The target was a MerR family transcriptional regulator from Aeromonas.

Target sequence: MYIGEFARLAGSTPKAVRLYEQLGLLPEPRRRGKYRVYRAEDLEWVGFIREAQRLGCKLGELVPLLAGVTSLDHFPWQKVEQLIADKLAQIEAEVARLQRQHQGLSQCATLLAQHPCRYGAPARQSPDAQDHPAAADRGQKVA

Starting nanobody binder, numbered sequentially along the chain: QVQLQESGGGLVQPGGSLRLSCAASGTNFSEYRTGWYRQAPGKERELVASIGDDGSPAYAESVEGRFTISRDNVKNTLYLQMNSLKPEDTAMYYCRDLFLGSWGQGTQVTVSS

Co-folded model of the target and the binder:
Amino acid sequence: MYIGEFARLAGSTPKAVRLYEQLGLLPEPRRRGKYRVYRAEDLEWVGFIREAQRLGCKLGELVPLLAGVTSLDHFPWQKVEQLIADKLAQIEAEVARLQRQHQGLSQCATLLAQHPCRYGAPARQSPDAQDHPAAADRGQKVA
Amino acid sequence: QVQLQESGGGLVQPGGSLRLSCAASGTNFSEYRTGWYRQAPGKERELVASIGDDGSPAYAESVEGRFTISRDNVKNTLYLQMNSLKPEDTAMYYCRDLFLGSWGQGTQVTVSS
């Protein structure tokens, strides 16, 4: 099939297909005259590239894995598994970071909602010349 | 394990209709572009229809207007409605995702008078 039909069936565009070829991410297609001819098995390469990009992989990450791979018999399963594991670890770390951020903001909101100045509590005067938080023990004589 | 079960093939006369079904387990058709391939004896396998994760269909020129691909995400089942069948549609039909999918056993479609 020619590039227009191939790209449509792959859910891609002729421009994207040509870019993948230029980067070495697709096997060299056969030719009929001046036109490139694509096989049904070539759709798998496009499918993998599209899915990897959808999941957050950049084309620059895919080139080291797939450059020079000409058939699925030589597909680098172990390297792909490692890439997936690395992406999962990155996502897990980010989820943990966001959970900590959410907890911190929730606690901050609670403290602000309970702050004495918001509910008309009198302002406190510190008797020491240094009105800093580390002087809380020395500030107790102010209460 | 990915398991694919194609069904609905048979013998029909030219101009007839068939509806193919593909039930899958171990994979989720709604996550990947999936499609129907066919292979006639002595010919290379060809993709005749595909449907994206967003439900957008695409067809080979040889079947456009005659075949309709669809997917039921609840049943994880892919369908191919084949109308106005021609002798050249005679082939073994396979369902598969376009992301490193496995081949099933296929279902035979024979169009003959």
């Amino acid at each position: 099939m020619y590039i227009g039909e191939f790209a449509r069936l792959a859910g891609s565009t002729p421009k994207a297909v040509r870019l993948y070829e230029q980067l070495g991410l697709l096997p060299e297609p056969r030719r009929r005259g001046k036109y490139r001819v694509y096989r049904a098995e070539d759709l798998e390469w496009v499918g993998f590239i599209r899915e990897a990009q959808r999941l957050g992989c950049k084309l620059g990450e895919l080139v080291p894995l797939l450059a020079g791979v000409t058939s699925l018999d030589h597909f680098p399963w172990q390297k792909v598994e490692q890439l997936i594991a690395d992406k999962l670890a990155q996502i897990e770390a980010e989820v943990a970071r966001l959970q900590r951020q959410h907890q911190g903001l929730s606690q901050c909101a609670t403290l602000l909602a309970q702050h004495p100045c918001r509910y008309g509590a009198p302002a406190r005067q510190s008797p020491d010349a240094q009105d800093h938080p580390a002087a809380a023990d020395r500030g107790q004589k102010v209460a | 394990q990915v398991q694919l079960q194609e069904s609905g093939g048979g013998l029909v006369q030219p101009g007839g209709s068939l509806r193919l079904s593909c039930a899958a387990s171990g994979t989720n058709f709604s996550e990947y572009r999936t499609g129907w391939y066919r292979q006639a004896p002595g010919k290379e396998r060809e993709l005749v229809a595909s449907i994206g994760d967003d439900g957008s269909p695409a067809y080979a020129e040889s079947v456009e207007g005659r075949f309709t691909i669809s997917r039921d995400n609840v049943k994880n089942t892919l369908y191919l409605q084949m109308n106005s069948l021609k002798p050249e549609d005679t082939a073994m039909y396979y369902c598969r995702d376009l992301f490193l999918g496995s081949w099933g056993q296929g279902t035979q479609v024979t169009v003959s008078s």

All structures and statements about binding here come from computation, not experiment.

The first round introduced L98W in the binder's CDR3, where leucine lay in light contact with target L9, A10, L43, E44, G47 and F48. The predicted effect was strongly unfavorable for binding. No reliable pose emerged, suggesting that tryptophan was too bulky for this enclosed position.

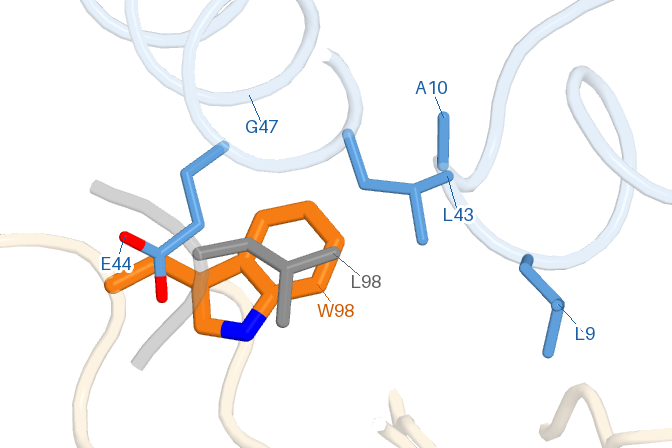
L98W beside target L9, A10, L43, E44 and G47, with the old side chain gray, the new one orange and target residues blue. These views use one predicted model apiece and draw its polar contacts as dashes; the description keeps to bonds found in a majority of the models.

L100S replaced a CDR3 leucine that rested against target F75 and W77. Compared with the incumbent, still the starting design, its predicted binding was judged far worse. The variant could not be placed with confidence, probably because small, polar serine offered little to the aromatic rings.

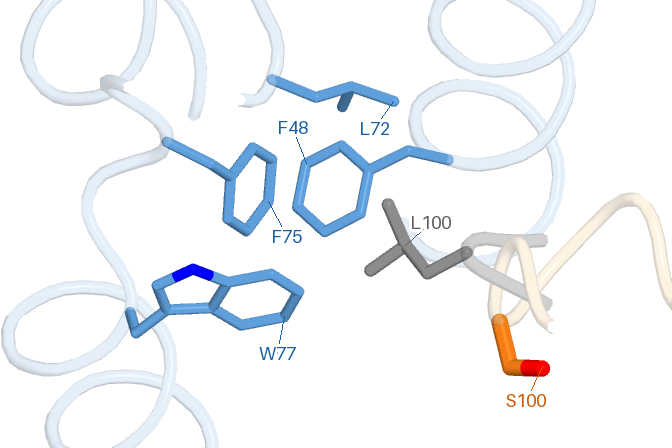
L100S, overlaid on the earlier design's pose, with target F48, L72, F75 and W77.

R96H changed a CDR3 arginine that formed a salt bridge with target E44. The modelled complex was about as tight as before, and the incumbent stayed. Histidine hydrogen-bonded to the same glutamate, while binder L100 lost touch with target W77. A hydrogen bond apparently could stand in for the ion pair.

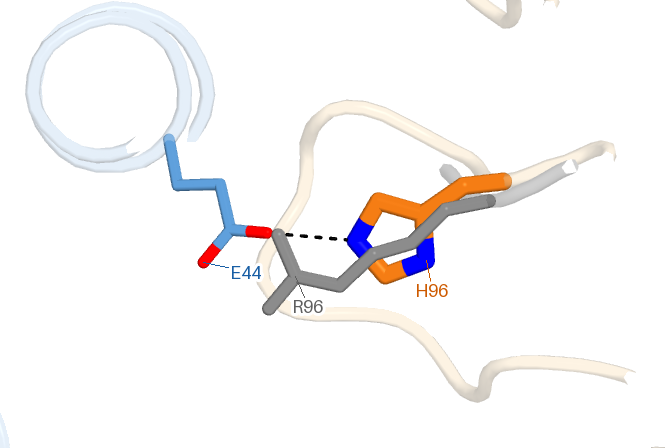
R96H with target E44.

The next round combined Y32F and R33S in CDR1 with R96Q. Y32 had contacted target E51; R33 had hydrogen-bonded to the backbone of target L9 and lain against A10 and G11; R96 had paired with target E44. This variant would be expected to bind much more weakly than the incumbent. It had no dependable pose. Removing both arginines' interactions was a plausible cause, but the mutations were not separated.

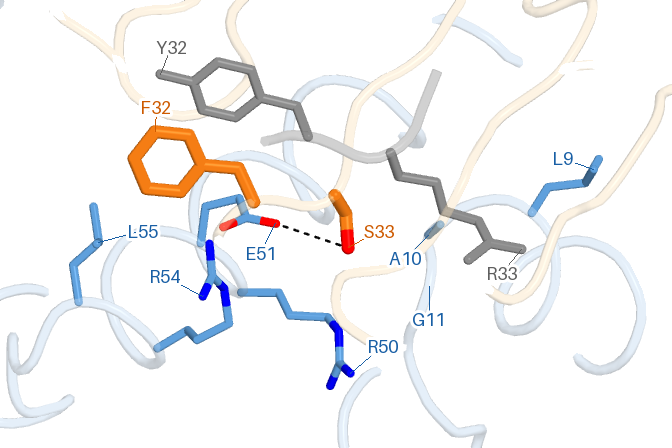
R33S and Y32F with target L9, A10, G11 and E51.

L100F put an aromatic ring in place of the leucine touching target F75 and W77. It was predicted to benefit binding and became the incumbent. Phenylalanine sat against a different patch, target E44, W45, F48 and L72, although binder Y59 lost a backbone hydrogen bond to target R8. The broad, nonpolar ring probably covered this largely hydrophobic surface well.

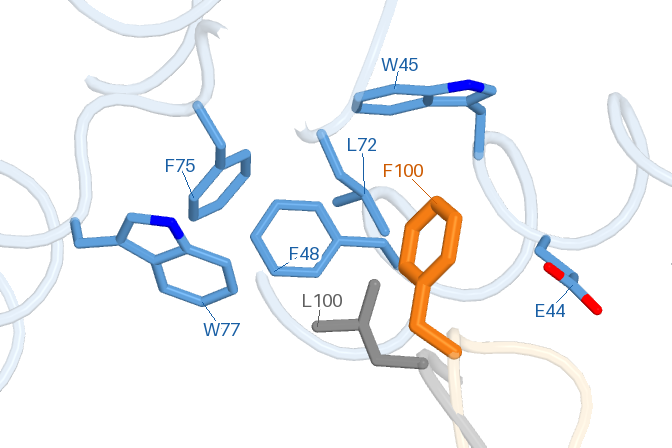
L100F with target E44, W45, F48, L72, F75 and W77.

S50V altered a CDR2 serine that hydrogen-bonded to the backbone of target L9. The computed effect on binding was highly unfavorable. No trustworthy pose was found. Valine lacks the hydroxyl for that bond, and its branching may also have crowded the target backbone.

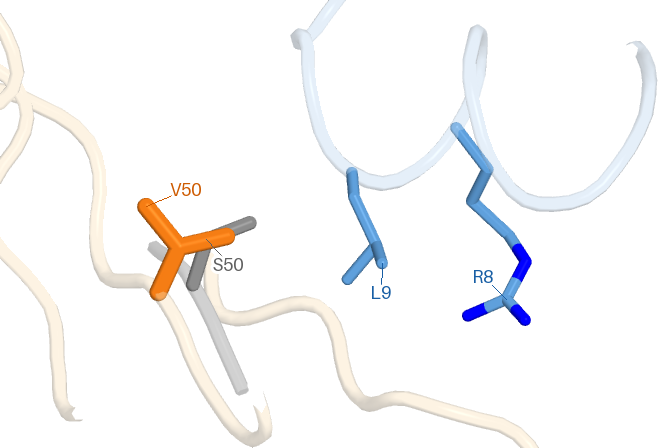
S50V with target R8 and L9.

R33K exchanged the arginine lying against target A10 and G11 for another cation. Its modelled binding was judged far worse than the incumbent's. The binding mode became uncertain, suggesting that positive charge alone could not replace arginine's flat guanidinium group.

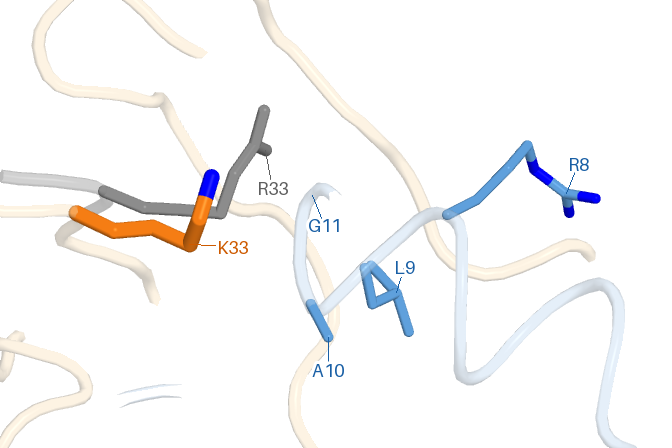
R33K with target R8, L9, A10 and G11.

Y32Q, R33F and Y59R were introduced together. Y32 had contacted target E51, R33 had met A10 and G11, and Y59 in CDR2 had only grazed R8 and L9. The complex was predicted to be weaker. Q32 made no lasting contact, F33 touched target A10, G11 and R50, and R59 formed a backbone hydrogen bond to R8. Binder F100 also reached target W77. These gains may not have offset losing the ring at 32 and the arginine at 33.

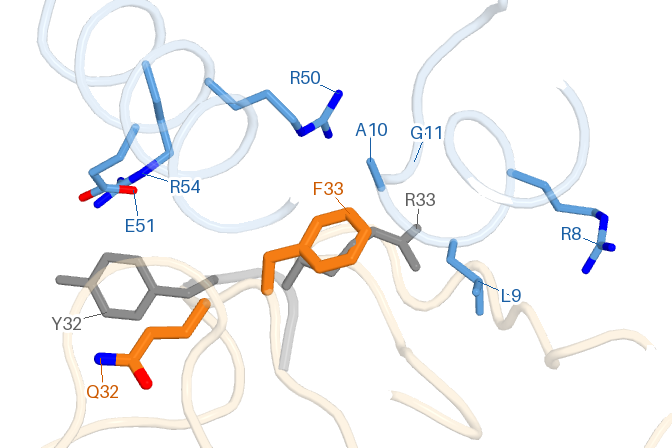
R33F and Y32Q with target A10, G11, R50 and E51.

F99M replaced a CDR3 phenylalanine set against target F48 and E51. The variant would be expected to bind more tightly, and it became the incumbent, carrying F100 forward. Methionine kept both contacts and added target G47. Its flexible chain probably followed the helix surface more closely than a rigid ring could.

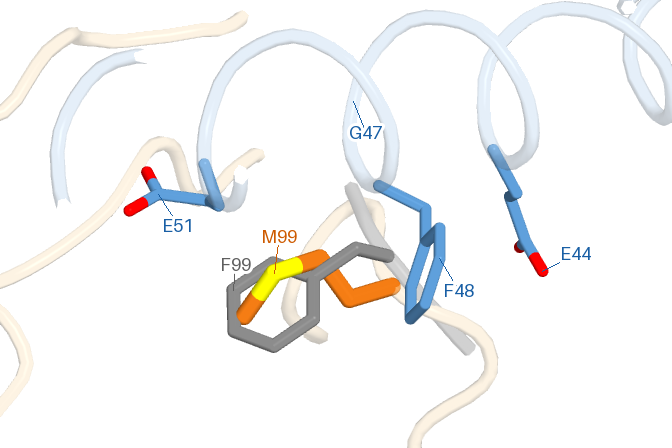
F99M with target E44, G47, F48 and E51.

F100L restored leucine where phenylalanine touched target E44, W45, F48 and L72. This was predicted to be severely detrimental to binding. Leucine retained E44 and L72 but missed W45 and F48, which pointed to the value of aromatic packing here.

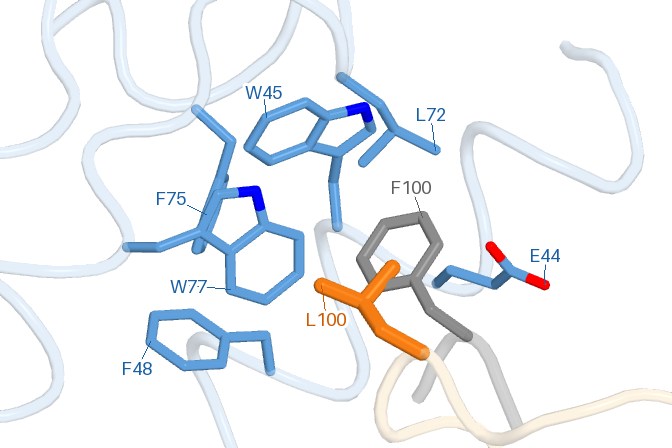
F100L with target E44, W45, F48 and L72.

Y32K, R33L and L98F formed the next variant. In the incumbent, Y32 only brushed target E51, R33 lay against A10 and G11, and L98 sat loosely among L9, A10, L43, E44, G47 and F48. The predicted effect was unfavorable for binding. K32 formed no salt bridge with E51, L33 kept only A10, and F98 pressed against target L43 and E44. Binder E31 gained a salt bridge to target R54, and binder Y37 contacted A40 and hydrogen-bonded to its backbone. These mixed changes did not explain the decline.

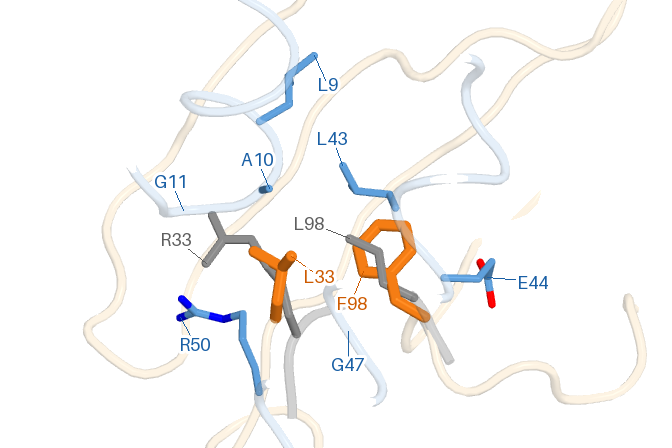
L98F and R33L with target A10, G11, L43 and E44.

F100Y added a hydroxyl to the ring contacting target E44, W45, F48 and L72. Against the incumbent, its computed binding was judged far worse. Tyrosine left that patch for target W77, while binder Y37 met target A40 and the binder's own E44 formed a salt bridge with target R30. The hydroxyl was probably hard to accommodate in the nonpolar patch.

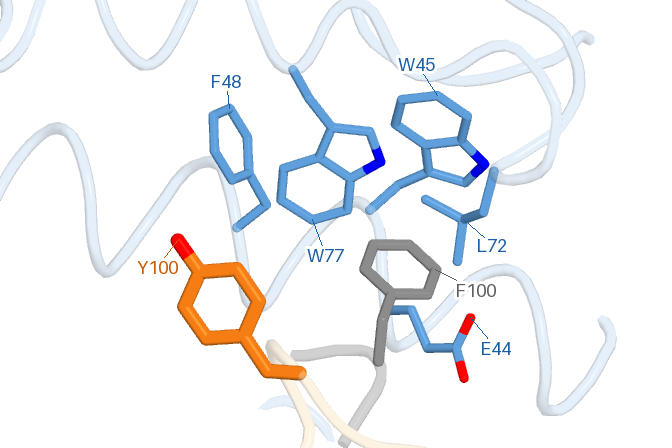
F100Y with target E44, W45, F48, L72 and W77.

Y32E, D53E and L98F were then combined. Y32 had lightly touched target E51, D53 in CDR2 had skimmed R54, and L98 had made its loose contacts around L9 and L43. The modelled complex was much weaker. Both new glutamates lay near target E51, making charge repulsion a likely contributor. F98 contacted target L9, A10 and G47, and binder F100 gained F75.

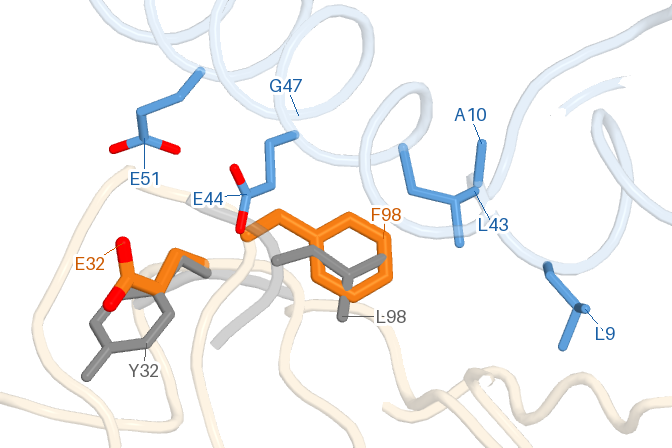
L98F and Y32E with target L9, A10, G47 and E51.

Another round joined E31Q in CDR1 with Y32F and R96K. E31 had made a backbone hydrogen bond to target R54, Y32 had grazed E51, and R96 had paired with target E44. The variant would be expected to bind more tightly, and it became the incumbent, retaining M99 and F100. Q31 and K96 preserved their predecessors' bonds, and F32 settled against E51, although binder D53 now lay near that like charge. Firmer packing and one fewer acid in CDR1 may have helped, but no single mutation could be credited.

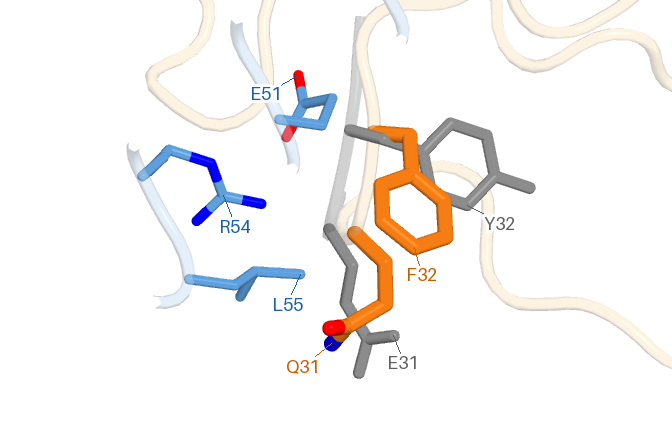
E31Q and Y32F with target E51, R54 and L55.

F32T shortened the side chain resting against target E51. It was predicted to be detrimental to binding. Threonine scarcely reached E51, and binder D53 moved away from that residue, losing its packing and salt bridge with target R54. The ring therefore seemed to support a neighboring contact as well as its own.

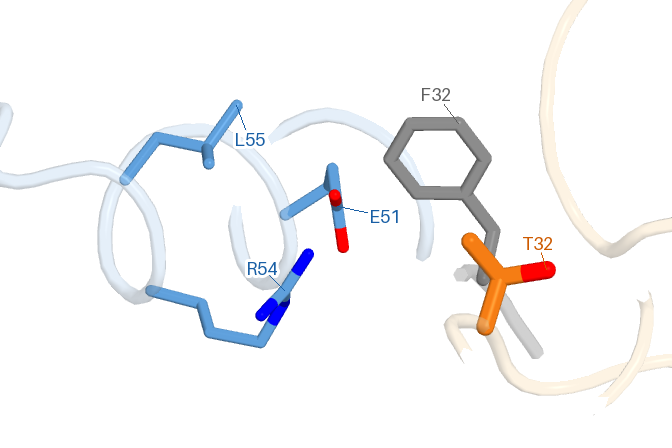
F32T with target E51, R54 and L55.

F32Y, M99F and F100L returned three positions to their starting residues. F32 had contacted target E51, and M99 both F48 and E51; F100 had touched target E44, W45, F48 and L72, with a backbone hydrogen bond to E44. The computed effect was unfavorable for binding. Y32 and F99 kept those positions' contacts, but L100 touched only F48, and binder D53 again lost target R54. Poorer coverage at 100 probably contributed, consistent with the earlier F100L result.

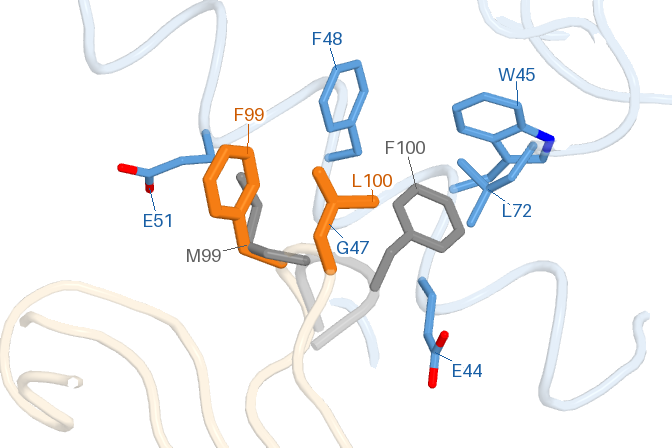
F100L and M99F with target E44, W45, F48, E51 and L72.

The best design overall carried E31Q, Y32F, R96K, F99M and L100F. It was predicted to bind far better than the starting nanobody, with moderate confidence in the modelled interface.

Final sequence: QVQLQESGGGLVQPGGSLRLSCAASGTNFSQFRTGWYRQAPGKERELVASIGDDGSPAYAESVEGRFTISRDNVKNTLYLQMNSLKPEDTAMYYCKDLMFGSWGQGTQVTVSS

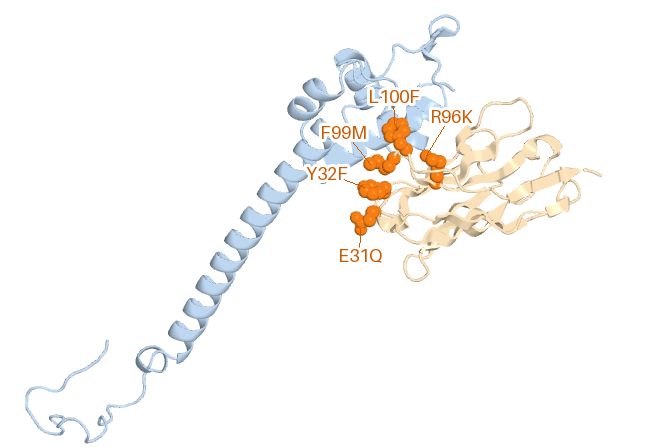
The whole final complex, with the target pale blue, the binder pale orange and side chains that differ from the start as orange spheres.

The predictions favored a nonpolar CDR3 core: phenylalanine at binder position 100 against target E44, W45, F48 and L72, and flexible methionine at 99 against F48 and E51. Beside it, position 96 suited a cation or hydrogen-bond donor for target E44. In CDR1, they favored phenylalanine at 32 against target E51 and arginine at 33 along A10 and G11, with Q31 and CDR2's D53 engaging R54. Binder S50 supplied a hydroxyl for the backbone of target L9, while binder L47 and A58, never varied, covered that leucine. The models argued against tryptophan at 98; serine, leucine or tyrosine at 100; valine at 50; lysine at 33; threonine at 32; and, less directly, additional acidic side chains near target E51.